User: The target is the lichenan-specific phosphotransferase enzyme IIA component from Clostridium.

Target sequence: MDEINEIEFKLIMHSGNARSYAMEAIKEADKGNFKKANELLSEAKKELLNAQRSHSGIIQDEAAGKKIEITLLLMHSEDHLASSIIVVDLAKEIINIHQKYSKEEN

Starting nanobody, numbered sequentially along the chain: DVQLVESGGGLVQAGGSLRVSCAASGRILRIVLSGWFRQAPGKEREFVAAIFWSVGTTYYADSVKGRFTISRDSAKNTVYLQMNSLKPEDTAVYYCAAEILQRDDDGEWAYDKFYWGQGTQVTVSS

Predicted complex (target, then binder):
Amino acid sequence: MDEINEIEFKLIMHSGNARSYAMEAIKEADKGNFKKANELLSEAKKELLNAQRSHSGIIQDEAAGKKIEITLLLMHSEDHLASSIIVVDLAKEIINIHQKYSKEEN
Amino acid sequence: DVQLVESGGGLVQAGGSLRVSCAASGRILRIVLSGWFRQAPGKEREFVAAIFWSVGTTYYADSVKGRFTISRDSAKNTVYLQMNSLKPEDTAVYYCAAEILQRDDDGEWAYDKFYWGQGTQVTVSS
Repeated sequence: MDEINEIEFKLIMHSGNARSYAMEAIKEADKGNFKKANELLSEAKKELLNAQRSHSGIIQDEAAGKKIEITLLLMHSEDHLASSIIVVDLAKEIINIHQKYSKEEN
Repeated sequence: DVQLVESGGGLVQAGGSLRVSCAASGRILRIVLSGWFRQAPGKEREFVAAIFWSVGTTYYADSVKGRFTISRDSAKNTVYLQMNSLKPEDTAVYYCAAEILQRDDDGEWAYDKFYWGQGTQVTVSS
């Protein structure tokens, strides 16, 4: 039980960090700072990987027969993970679009 | 930007009580979730307690249930940890962490960001 609350909190933390890095990367790409944008996107992907590793712990516990209590904290953590996966994926595509049109205007 | 500052740490005898605080300052739309973690020398940082600010729902590590109480004061943007019946094994640096909803520089986006404080030392002597 103690371990599950820590995992849930880490899920929220890493997911939020990933989303923040991804949003910052989009802003840098909008300014034409593609090197910085890709660095921030790389940081976002590292944080998302950490979130997914924490999430795997919950899945493994449930698969091993441990009863996982559904709480607001668990639901909040799952929401953050799902939203951050989407935001990171879209940030990558938005950066690609900015790079494509930057080359076309040159 | 946003800063979290812990205070209230110190030296206390076993069986005693201590209250630590974590004040958030800066550009804050809403504090969503706050938590306390602790790290004893040579150990990994471990979860202590968490609180959702809107509804006040709380979570505690088994090792502190019944002894520690987390609370918040929306007027002061401050989260507290009241620690009663303290034991030597509670000795650690206590860190607050918070999920804070904030707005970007242009004011067009609102998004969550996670912050850590610098920590405050709590020492429980025999």

Model: All structures and binding effects here are computed, so they are presumably reasonable guesses but not measurements.

User: Should the binder mutations L33Y, F52N, A97T and K113R be avoided?

Model: As a set, yes; predicted binding drops sharply. In the starting binder, L33 and A97 touch target F9, F52 rests against target L72, L73 and H76, and K113 pairs with target E24. The variant has no reliable pose. Crowding F9 and putting polar groups on a greasy surface are plausible causes, but no single mutation can be blamed.

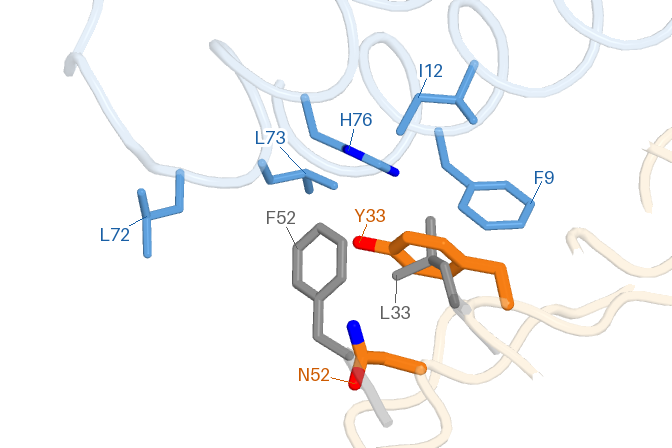
L33Y and F52N beside target F9, I12, L72, L73 and H76, with old side chains gray, new ones orange and target residues blue. The close-ups each come from a single predicted structure, whose polar contacts are dashed; the text goes by what most predictions agree on, which may be fewer bonds.

User: Predict the consequence of L33Y, S34G, Y59D and Y111E for target engagement.

Model: Probably far weaker engagement, so the starting design remains the incumbent. Binder Y59 lies against target N5, T71 and L73 and hydrogen-bonds to the L73 backbone, a job that a short, charged aspartate seems unlikely to do. Binder Y111, on target S20, changes too, as do L33 and S34 near target F9. The new contacts are too uncertain to interpret.

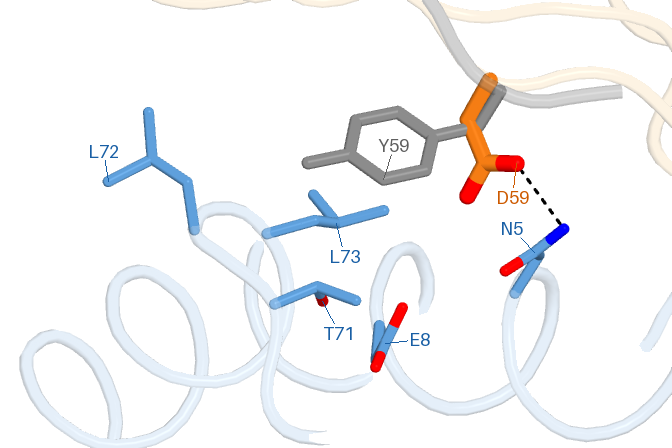
Y59D with target N5, E8, T71, L72 and L73.

User: I only have budget for variants that improve binding. Does G35N with Y59S qualify?

Model: It doesn't; predicted binding goes down. Binder N35 makes fuller contact with target F9, but S59 only grazes target N5 and L73 and loses the backbone hydrogen bond. Binder A97 also leaves F9, and K113 loses its salt bridge to target E24. The gains, including a bond from the binder Y60 backbone to target N5, apparently don't compensate.

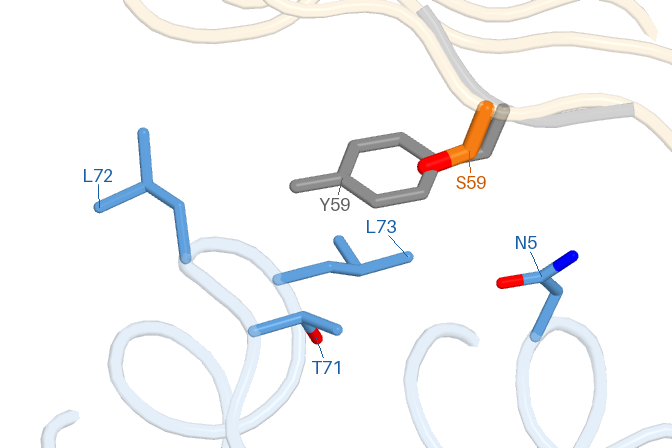
Y59S with target N5, T71, L72 and L73.

User: Should F52L with Y59K be avoided?

Model: Yes, modelled binding drops. In the binder's CDR2, L52 keeps target L73 and H76 but loses L72. Binder K59 keeps target N5 and L73 but gives up T71 and the backbone hydrogen bond. The two rings seem to cover this patch better than their aliphatic replacements.

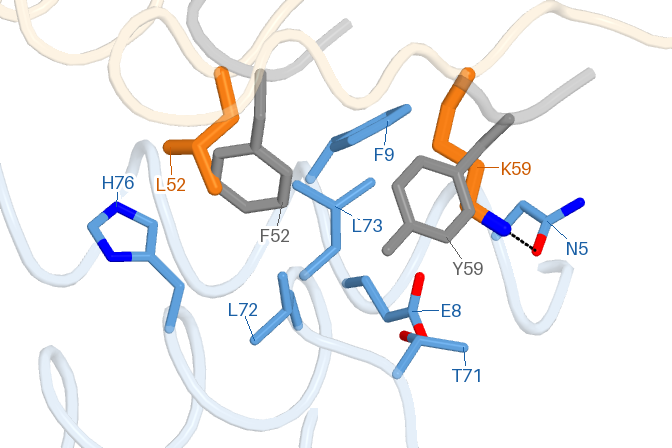
Y59K and F52L with target N5, T71, L72, L73 and H76.

User: What would V32I, L33Q, F52I and Y59F do to engagement?

Model: Probably weaken it greatly. Binder V32 only skims target H76, but the other mutations alter substantial contacts. L33Q brings a polar amide to target F9, I12 and L73, F52I removes a ring, and Y59F removes the hydroxyl that likely bonds to the target backbone. Without a trustworthy pose, these remain possible explanations.

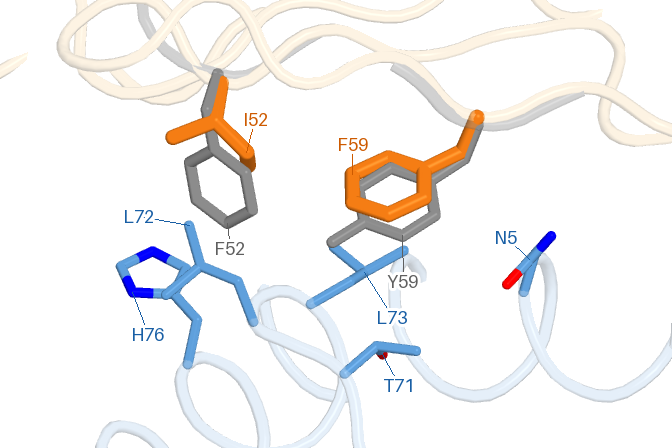
Y59F and F52I near target T71, L72, L73 and H76, with the variant laid onto the earlier design's pose.

User: Does T57D with D112P earn a place in my budget?

Model: It does; predicted binding goes up, and both mutations enter the incumbent. The contacts don't explain the gain. Binder position 57 brushes target L72 before and after, while P112 gives up the aspartate's salt bridge to target R19 and its contact with H80. Binder W109 and K113 also lose target M23 and E24, respectively. Proline may stiffen CDR3 in a useful shape, though this step doesn't isolate it.

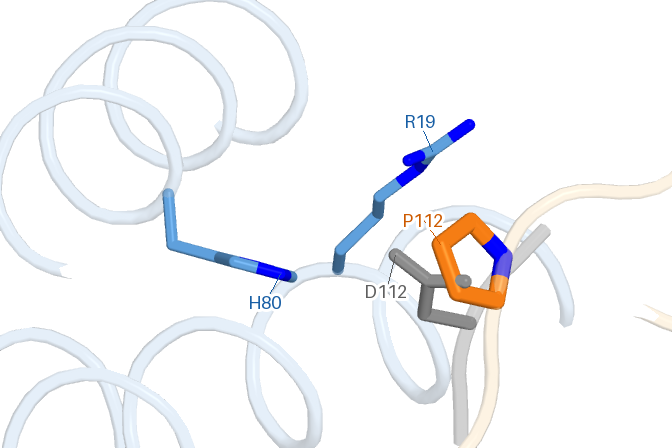
D112P with target R19 and H80.

User: Should D57E with I100V be avoided?

Model: Not necessarily; the pair is predicted to be about neutral, and the incumbent stays. Binder E57 keeps the negative charge and only skims target T71 and L72. Binder position 100 has no lasting target contact with either side chain, so little changes at the interface.

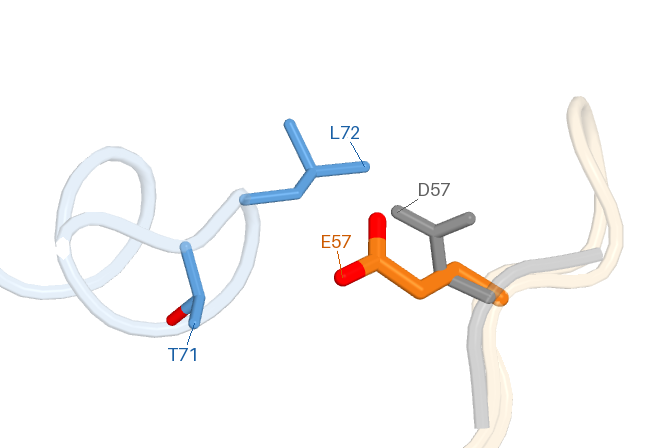
D57E with target T71 and L72.

User: Predict the consequence of S34I, D57E, E108G and W109P.

Model: Probably stronger engagement, and all four are carried forward. Binder P109 settles on target M23, which W109 no longer touches in the previous incumbent. Binder D106 gains a salt bridge to target K27, and P112 now meets target H80. The binder's I34, E57 and G108 make no persistent contact. Glycine followed by proline may favor a turn that seats CDR3 along the target helix, but the credit belongs to the set.

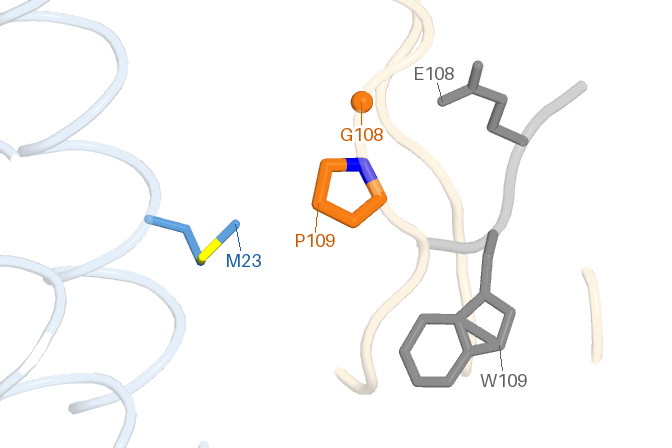
W109P and E108G near target M23, with the old binder laid onto the new pose.

User: Does L33V with Y111R qualify as an improvement?

Model: It doesn't; computed binding falls steeply. The shorter binder V33 keeps target F9 but loses L73. Binder Y111 lies across target R19 and M23 in the incumbent, whereas R111 hardly reaches M23, and P109 loses that methionine too. A positive charge near target R19 may suit this spot less well than a flat ring.

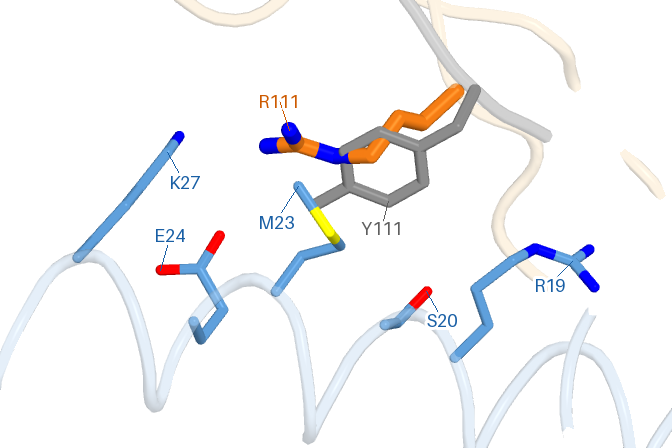
Y111R with target R19, S20, M23, E24 and K27.

User: Should I steer clear of F52S with Y111I?

Model: Yes, binding is expected to drop a long way. This step removes binder rings from separate patches: F52 from target L72, L73 and H76, and Y111 from target R19 and M23. The variant cannot be placed reliably, but small, polar serine and branched isoleucine would plausibly cover less of those surfaces.

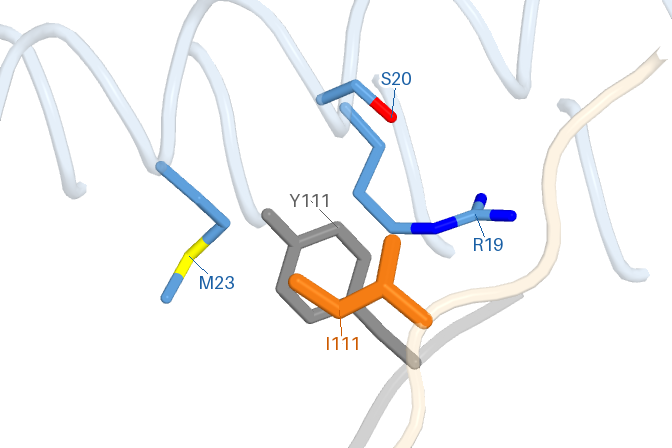
Y111I with target R19, S20 and M23.

User: How would D104E with K113S affect engagement?

Model: Probably weaken it. Binder S113 gains a hydrogen bond to target S20, which the lysine only grazes. However, E104 loses the aspartate's salt bridge to target K27, binder D106 loses its own, and P109 leaves target M23. Glutamate preserves the charge, so side-chain length or loop shape may matter here as well.

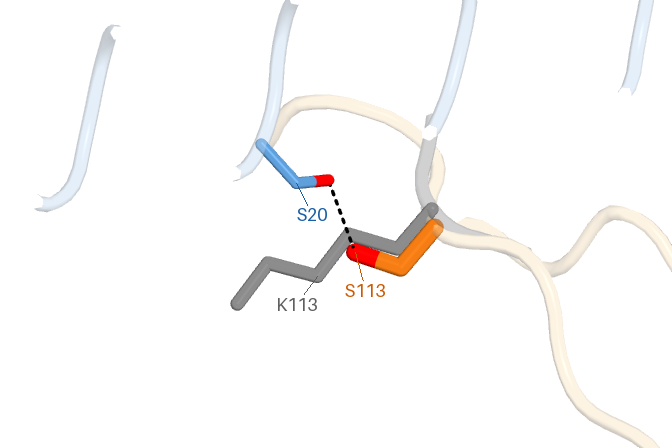
K113S with target S20.

User: Is the set L29F, V32I, G108D and Y111F worth my budget?

Model: It isn't; predicted binding is much lower. Binder F111 keeps target R19 but loses M23, as does P109, and both salt bridges to target K27 disappear. Binder positions 29 and 108 stay off the target, and 32 remains marginal. Losing either the flexible glycine or the tyrosine hydroxyl could be unseating CDR3.

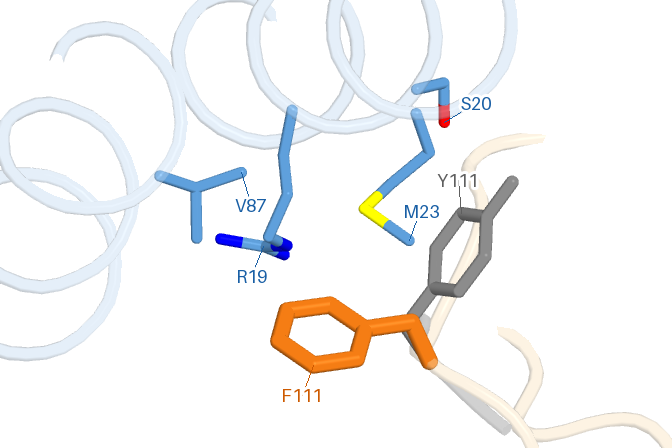
Y111F with target R19, S20, M23 and V87.

User: Should P112W with F114Y be avoided?

Model: Yes, modelled binding drops heavily. Binder W112 still touches target H80, while Y114 keeps target I12 and M13 and trades F9 for G16. Nearby, binder E99, P109 and Y111 lose their packing against target H80, M23 and R19, respectively. The added bulk seems to displace the surrounding loop.

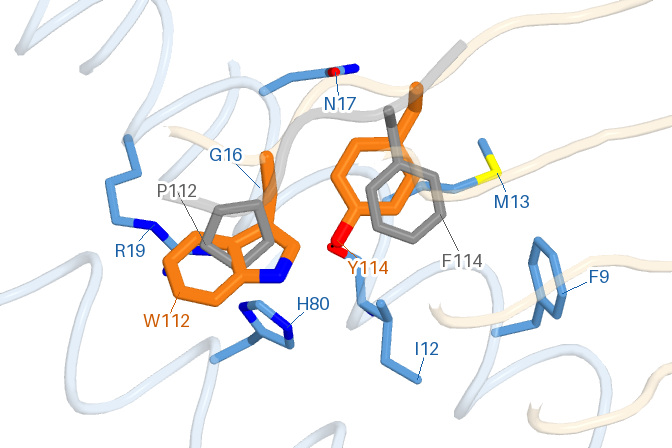
F114Y and P112W with target F9, I12, M13, G16, R19 and H80.

User: Predict the consequence of A97G with F114I.

Model: Probably stronger engagement, and this becomes the incumbent. Binder G97 gives up target F9, and I114 sits on target G16 in place of the phenylalanine's contacts with F9, I12 and M13. Binder P112 gains packing on target R19, and D62 on target E3. A glycine leaves a shallow hollow on a helix, which isoleucine may fill while letting CDR3 settle closer. This step doesn't separate the two mutations.

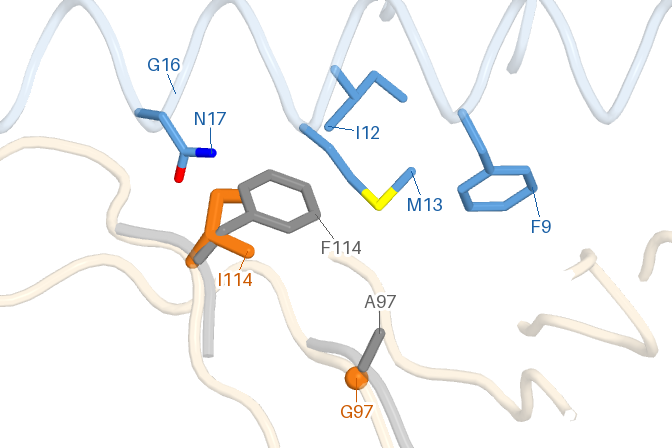
F114I and A97G with target F9, I12, M13, G16 and N17.

User: I can only pay for better binding. Does Y59M with E99M qualify?

Model: It doesn't; predicted binding goes down sharply. In the incumbent, Y59 hydrogen-bonds to the backbone of target L72 and L73, and E99 to target H76 and H80. Methionine is a poor substitute for either polar group. Losing those bonds is a likely cause, although there is no dependable pose to show it.

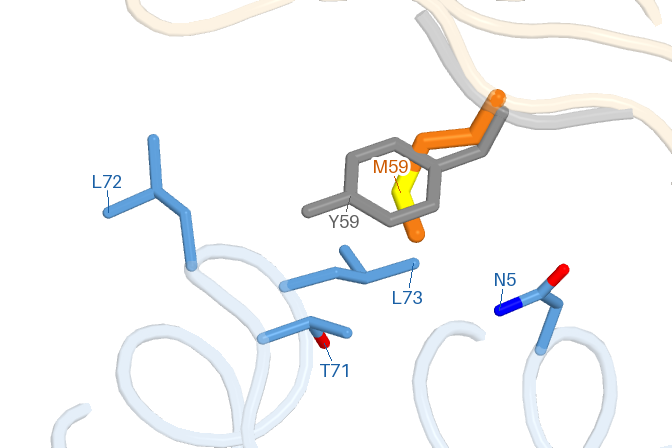
Y59M near target N5, T71, L72 and L73, with the variant laid onto the earlier design's pose.

User: Should the combination F52L, D106E, Y111R and P112T be avoided?

Model: Yes, a large loss of binding is predicted. It alters the binder's F52 on target L72, L73 and H76, its D106 on target K27, and its Y111 and P112 around target R19. The new pose is unresolved. F52L and Y111R each appear in earlier losing steps, but never alone.

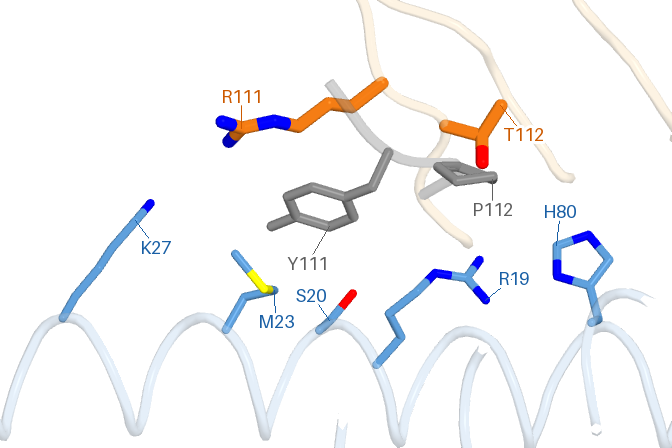
Y111R and P112T with target R19, S20, M23, K27 and H80.

User: What happens to engagement with I34S and I114F?

Model: It probably becomes much weaker, even though both restore starting residues. Binder F114 returns to target F9 and M13 and leaves G16, while S34 brushes F9. Binder F47 and Y59 lose backbone hydrogen bonds with target E6 and L72, respectively. Such distant losses suggest that the whole binder shifts a little.

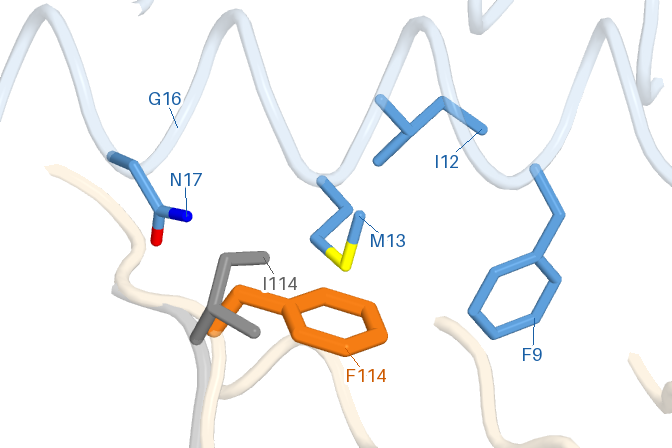
I114F with target F9, I12, M13, G16 and N17.

User: Does P112A with I114A make the budget?

Model: It doesn't; expected binding falls a long way. Binder A112 keeps the backbone hydrogen bond to target R19 but loses the proline's packing on R19 and H80. Binder A114 touches target M13 and G16, and L33 and F37 even gain contacts, so the contacts explain this only partly. The alanines probably fill less space and leave the loop looser.

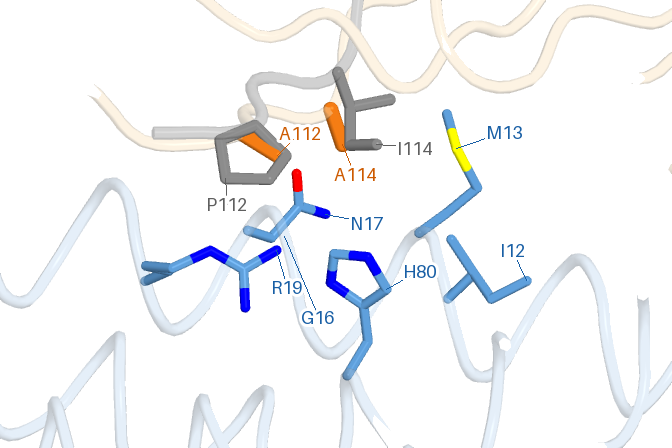
I114A and P112A with target M13, G16, R19 and H80.

User: Which design comes out best overall?

Model: The incumbent from the A97G and F114I step, which is predicted to bind far better than the start and has a confidently modelled interface. It carries S34I, T57E (by way of aspartate), A97G, E108G, W109P, D112P and F114I.

Final sequence: DVQLVESGGGLVQAGGSLRVSCAASGRILRIVLIGWFRQAPGKEREFVAAIFWSVGETYYADSVKGRFTISRDSAKNTVYLQMNSLKPEDTAVYYCGAEILQRDDDGGPAYPKIYWGQGTQVTVSS

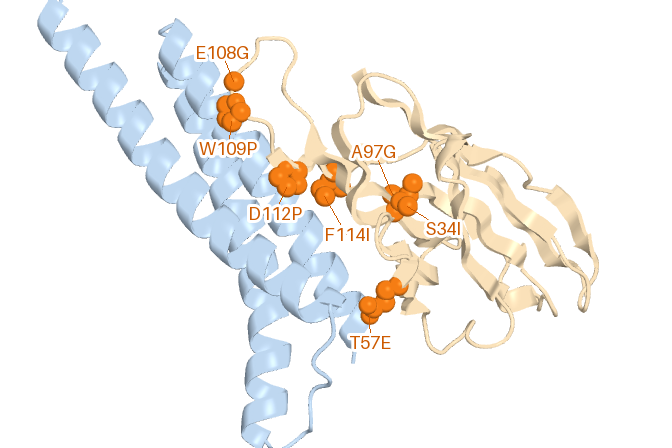
The whole final complex, with the target pale blue, the binder pale orange and side chains that differ from the start as orange spheres.

User: What does this target want from a binder?

Model: The predictions favor hydrophobic cover for target F9, supplied by binder L33, F37, F47 and A50, with W116 on target M13. Beside that, they favor an aromatic F52 against target L72, L73 and H76, and a tyrosine at binder 59 that both packs and bonds to the target backbone. Binder E99 supplies a hydrogen-bond partner for target H76 and H80.

Further along CDR3, they favor aspartates at 104 and 106 for target K27, a G108 and P109 pair by target M23, and Y111 across target R19 and M23. Binder P112 fits against target R19 and H80, and a medium-sized I114, alongside G97, fits over target G16.

They disfavor variants that replace binder L33, F52, Y59 or Y111, make 112 and 114 both bulkier or both smaller, or pull CDR3 away from target K27. Because every step combines mutations, these preferences are firmer for the combinations than for any single residue.